# Minibinder design review: Serratia holo-[acyl-carrier-protein] synthase

The target is holo-[acyl-carrier-protein] synthase from Serratia.

Target sequence: MNLGVDIIDIDRVATAITRSGDKLLHRLLTDDERRELGDITHNCERVAGFWAAKEAAVKALGTGFRLGIAFHDIEVRHDELGRPFYFFSGEFARLMKARGLAQSTLSISHCRTHAIAAAAFS

Starting minibinder: MDSEALLEKLENMDPFEAAELAIKIVLFAERKVEETGSPEWKRKDNEYFGIYAKALLRADAADQ

Backbone model:
């Protein structure tokens, strides 16, 4: 079982968005993820959660954003109960398949100051 | 320079300077992708963006 955990300071995310603007967000998040988030300036905690989830995923695979992996390869979606899950594509999905990893679990939590995500693959 | 060496160099820099350098490298790689259509340059572009994103979190921490 592959496990990755990441924690991100929400204020640092807010400042990064202010500094780098829409280019950061478009590279970090898919169109669907941005649509789900809506007004980013009021949802920095959710952006931090999505960011942490993508970082946790690459930690669980042990690769980082290397081997051609892009942030868009790792999409965070929500089921009808609002529970987060991964949708993988591109090089990340290829590597998951090559390593025989067919199952993924994602959990995201936050408080006022930080977001944390945990990824487990099997 | 490979991505591991670049990341190590950026981690030893002032975080603001590291973010400024990293975005320039990303933009260079983006131009190479546009100019060549190279899968190798696309992989580098993606890797450099990951490094840039990490540098932004470090730079923002330094600003408090």
């Amino acid at each position: 079982m592959n496990l990755g955990v990441d924690i991100i300071d929400i204020d640092r995310v807010a400042t990064a968005i202010t500094r780098s603007g829409d280019k950061l967000l478009h590279r970090l998040l898919t169109d669907d993820e941005r649509r789900e988030l809506g007004d980013i300036t009021h949802n920095c905690e959710r952006v931090a959660g999505f960011w942490a989830a993508k970082e946790a995923a690459v930690k669980a695979l042990g690769t980082g954003f290397r081997l051609g992996i892009a942030f868009h390869d790792i999409e965070v979606r929500h089921d009808e109960l609002g529970r987060p899950f991964y949708f993988f594509s591109g090089e990340f999905a290829r590597l998951m398949k090559a390593r025989g990893l067919a199952q993924s679990t994602l959990s995201i939590s936050h408080c006022r100051t930080h977001a944390i995500a945990a990824a487990a693959f099997s | 320079m490979d991505s591991e060496a670049l990341l190590e160099k950026l981690e030893n820099m002032d975080p603001f300077e590291a973010a400024e350098l990293a975005i320039k490298i990303v933009l260079f790689a983006e131009r190479k992708v546009e100019e060549t259509g190279s899968p190798e340059w696309k992989r580098k572009d993606n890797e450099y963006f990951g490094i840039y994103a990490k540098a932004l979190l470090r730079a923002d921490a330094a600003d408090q």

All structures and outcomes here are computed predictions, with no laboratory measurement behind them.

## Helix 3 and its charged flanks

With R43H, Y52L and D60L included, the binder is predicted to fall far below the starting design, which remains the incumbent. All three sit on binder helix 3. Originally, R43 rests against target G68, Y52 hydrogen-bonds to target S20, and D60 touches target R12 and T15, bonds to the backbone of target A16 and pairs with target R19. The variant cannot be placed reliably. Losing polar contacts may explain this, but no single replacement can be blamed.

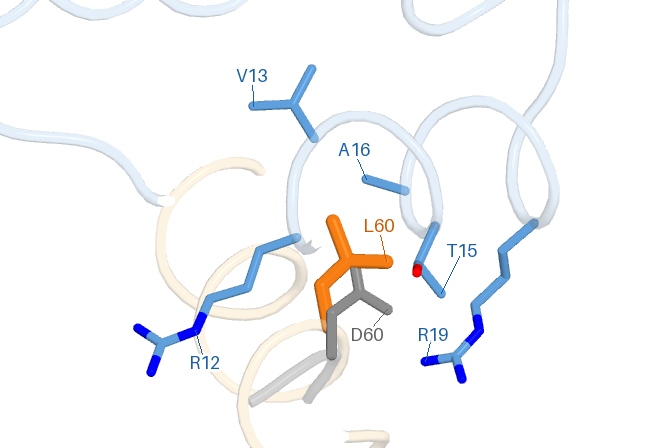
D60L near target R12, T15, A16 and R19, overlaid on the earlier pose, with the old side chain gray, the new one orange and target residues blue. In every panel, a dashed line is a polar contact in that particular model; the text follows the consensus of the predictions, so the two can differ.

Next come L7R and I23D; relative to the incumbent, predicted binding improves. Neither original side chain holds a steady contact with the target. On helix 1, the new R7 hydrogen-bonds to the backbone of target F65 and lies against target R66 despite their like charges. On helix 2, D23 forms a salt bridge with target K23. Either or both may supply the gain, and both are carried forward.

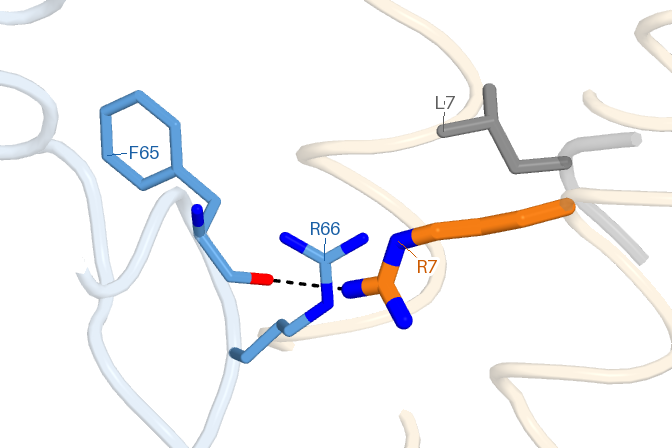
L7R beside target F65 and R66.

Together, R7D, A53S and A61L are expected to leave the binder holding the target far less tightly, so the incumbent stays. D7 gives up the arginine's contacts with target F65 and R66, and binder E47 loses its bond to the backbone of target G68. On helix 3, S53 still meets target W51 and F71, and L61 still meets target R12, which binder L57 now also touches. Losing R7 and pressing a hydroxyl against aromatic rings are both plausible costs.

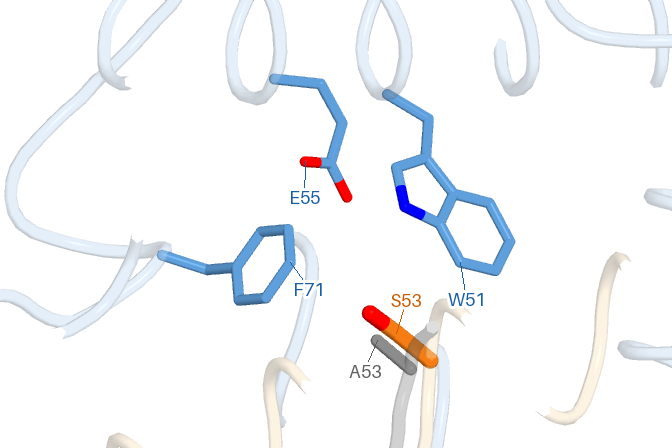
A53S with target W51, E55 and F71.

## Around target K23 and R27

L27D, on binder helix 2, has a roughly neutral influence on predicted binding and is not kept. The leucine only grazes target K23, whereas the aspartate forms a salt bridge with it, and binder L57 gains contact with target R12. Binder D23 already pairs with that lysine, so a second acid may add little.

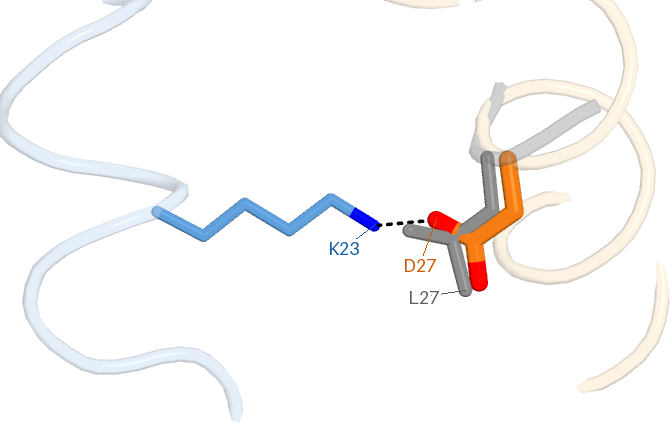
L27D beside target K23.

Against the incumbent, D45W is predicted to lose heavily on binding and is dropped. D45, on helix 3, forms a salt bridge with target R27, and with tryptophan there the binder has no dependable placement. The cause could be the missing charge pair, the bulk of the ring, or both.

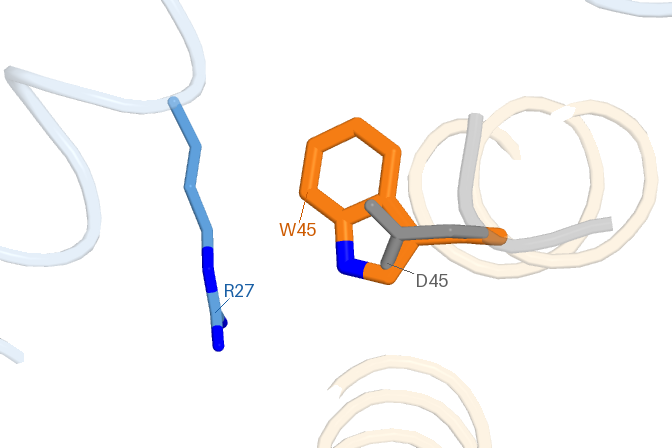
D45W beside target R27.

Following R7G and F49E, the binder is expected to bind far less tightly, and neither is kept. In the incumbent, F49 on helix 3 nestles against target L24, R27 and F71, while R7 reaches target F65 and R66. The variant's binding arrangement is uncertain. A carboxylate should suit that largely nonpolar patch poorly, but glycine also removes the arginine side chain and can destabilize a helix, so the blame cannot be divided.

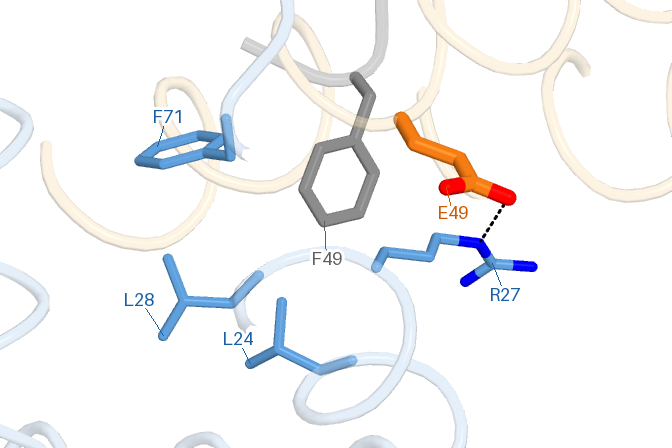
F49E among target L24, R27, L28 and F71.

## The target's F65–A70 loop and S20

As long as R43Q is included, the binder is predicted to underperform the incumbent, so R43 stays. Both side chains lie against target G68, and binder L57 picks up target R12, so the contacts do not explain the decline.

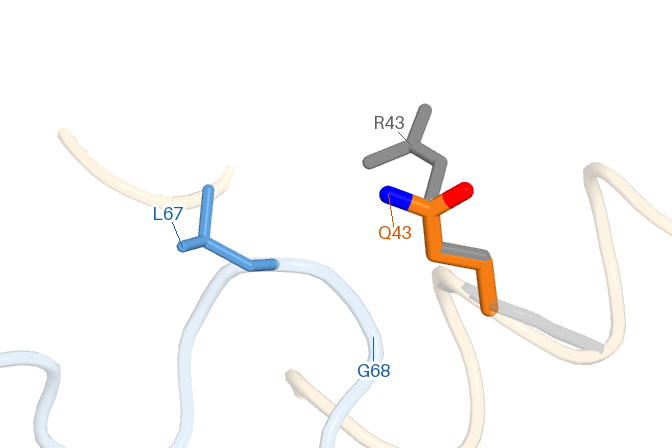
R43Q next to target L67 and G68.

The next design carries N46M and D60L; predicted binding deteriorates sharply, and both are discarded. In the incumbent, N46 on helix 3 hydrogen-bonds to the backbone of target G68 and touches target A70, while D60 rests on target R12 and T15. No trustworthy complex emerges for the variant. Methionine cannot donate the amide's hydrogen bond, which may matter, although D60L could also contribute.

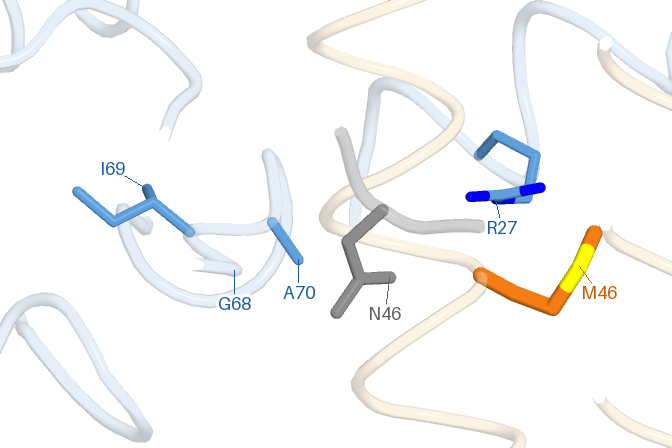
N46M overlaid on the earlier pose, with target R27, G68, I69 and A70.

E4D with N46H probably leaves the modelled binder attached less tightly, and the incumbent holds. D4, on helix 1, keeps the salt bridge to target R66, and H46 keeps both the bond to target G68 and the contact with target A70. With the partners unchanged, the contacts offer no explanation, though a shorter acid or a bulkier ring might meet them with poorer geometry.

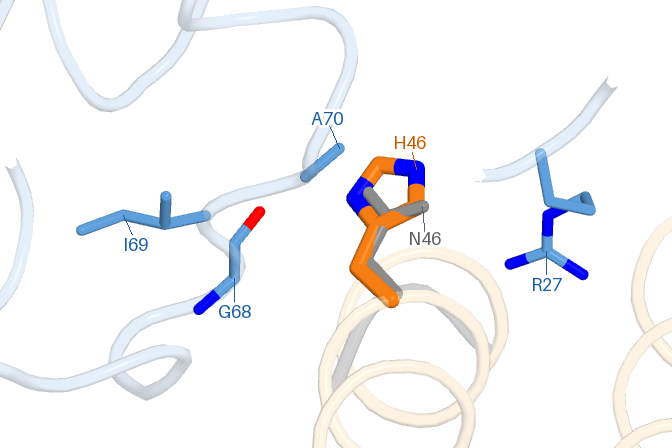
N46H with target R27, G68, I69 and A70.

Y52R, within the binding face of helix 3, disfavors predicted binding and is set aside. Arginine hydrogen-bonds to target S20 just as tyrosine does, so that bond alone does not account for the difference. The rigid, neutral ring may fit better than a flexible cation near a surface already rich in positive charge.

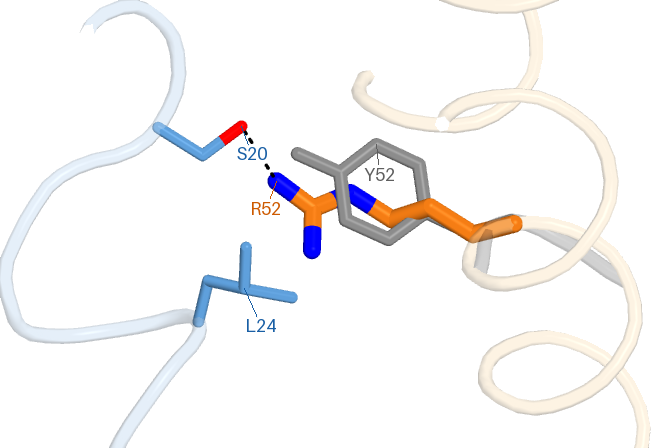
Y52R beside target S20 and L24.

Against the incumbent, the combination of E4D, L27K and E47K is computed to lose on binding and is not adopted. E47, on helix 3, touches target R66 and G68 and bonds to the backbone of target L67 and G68; K47 keeps only the R66 contact. D4 still pairs with target R66, K27 finds no steady partner, and binder R7 loses its bond to target F65 and its packing against R66. Binder K54 gains a salt bridge to target D6 and binder L57 meets target R12, apparently too little to offset a looser hold on the loop.

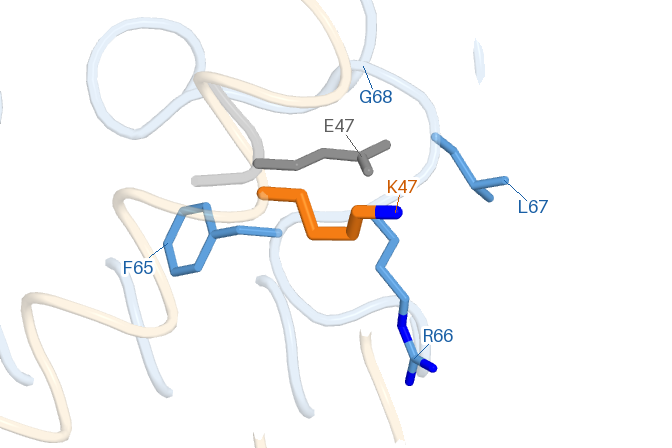
E47K facing target F65, R66, L67 and G68.

## Around target R12, R19 and W51

Following L57F, the binder is predicted to bind far less tightly, so the leucine stays. L57, on helix 3, fits against target I8 and W51, whereas the phenylalanine variant cannot be positioned with confidence. Both residues are hydrophobic, which suggests that size or shape is the constraint.

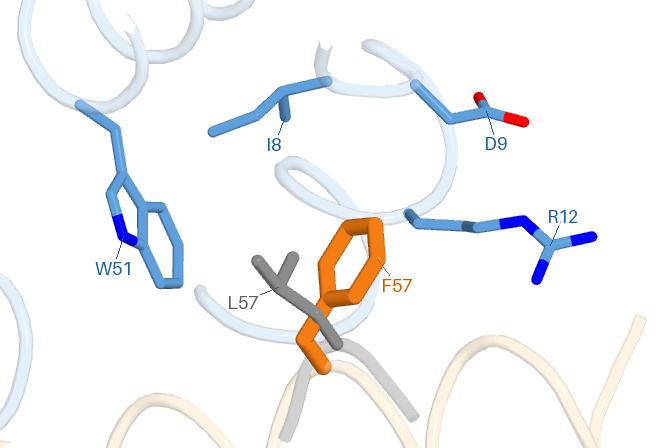
L57F among target I8, D9, R12 and W51.

With F16E, L27D and D63S included, the binder is expected to outbind the incumbent, and all three are carried forward. On helix 2, F16 leans on target R19, and E16 turns that contact into a salt bridge. D27 pairs with target K23, while position 63 on helix 3 has no steady contact before or after. Binder D23 adds a backbone hydrogen bond to target K23, binder V26 settles against that lysine, and binder L57 reaches target R12. Since L27D alone is about neutral, E16 is a plausible contributor, but no design isolates it.

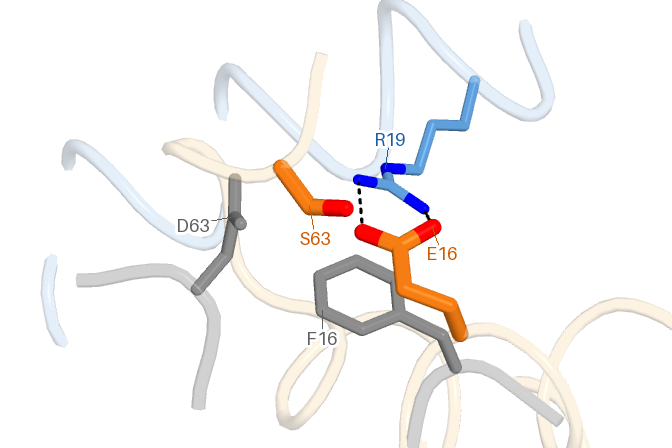
F16E and D63S, shown with target R19.

L56F is predicted to leave the binder holding on far less tightly than the new incumbent, and is rejected. L56, on helix 3, sits against target A16, S20 and L24. Phenylalanine keeps A16 but trades the other two for target R19. The newly gained contacts of binder D23, V26 and L57 also vanish, suggesting that the larger ring disturbs the seating of both helices.

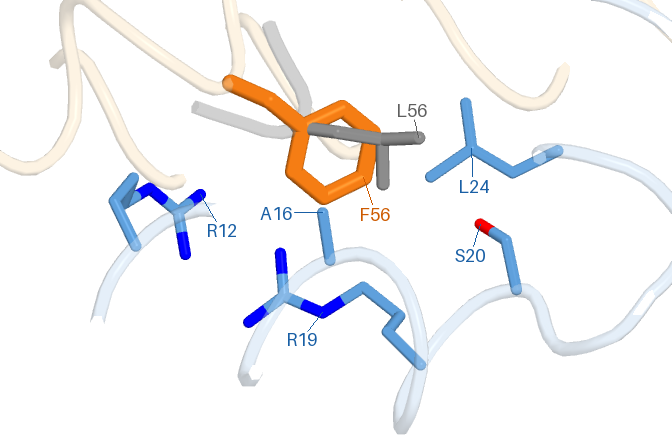
L56F with target R12, A16, R19, S20 and L24.

Against the incumbent, R7V, E30D and L57K together lose by a wide margin on modelled binding, and none is kept. V7 lets go of target F65 and R66, while D30 on helix 2 preserves the salt bridge to target R27. K57 retains contact with target I8, R12 and W51 but loses V13, adding a salt bridge to target D6 and a backbone hydrogen bond to target R12. Binder N46 and E47 both lose their bonds to target G68. The weakened loop contacts and the cost of placing a charge among nonpolar residues may outweigh the additions.

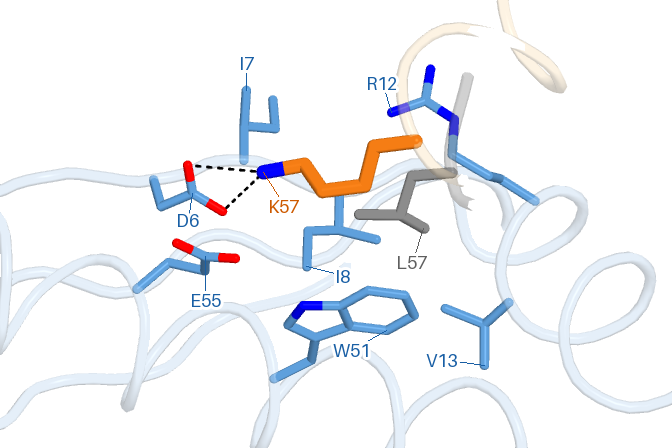
L57K among target D6, I8, R12, V13 and W51.

D60A, near the end of helix 3, strongly favors predicted binding and is kept. In the incumbent, D60 only brushes target R12. Alanine sits against target R12 and T15, while binder A61 gains contact with R12 and binder Q64 hydrogen-bonds to it. A small, helix-favoring side chain probably lets this end lie closer, and the aspartate has no salt bridge to lose now that target R19 pairs with binder E16. Leucine here appears only alongside other replacements, so its own effect is unknown.

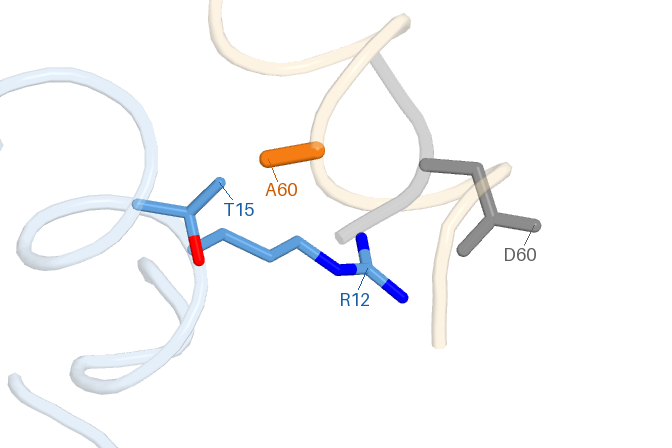
D60A against target R12 and T15.

## The interface as a whole

The best design overall carries L7R, F16E, I23D, L27D, D60A and D63S, and is predicted to bind far better than the start.

Final sequence: MDSEALREKLENMDPEEAAELADKIVDFAERKVEETGSPEWKRKDNEYFGIYAKALLRAAAASQ

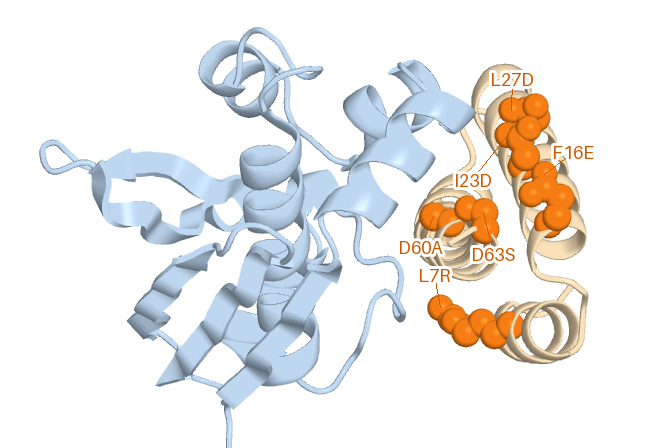
The final complex, with the target pale blue, the binder pale orange and side chains that differ from the start as orange spheres.

The predictions favor a helix 3 with a closely fitted nonpolar face: F49 against target L24 and F71, A53 against target W51 and F71, leucines at 56 and 57, and alanine at 60 against target R12 and T15. Single replacements support the choices at 56, 57 and 60, while the evidence for 49 and 53 comes from combined changes.

Around that face, the predictions favor acids opposite the target's basic residues: D45 for target R27 most clearly and, on grouped evidence, D23 for target K23 and E16 for target R19. They also favor keeping binder Y52 and R43 and, less separably, R7, N46 and E47, which hydrogen-bond to the backbone of the target loop.

The changes to avoid are phenylalanine at binder 56 or 57, tryptophan at 45, arginine at 52, glutamine at 43 and probably polar or charged residues within the nonpolar face. An extra salt bridge does not by itself ensure better predicted binding.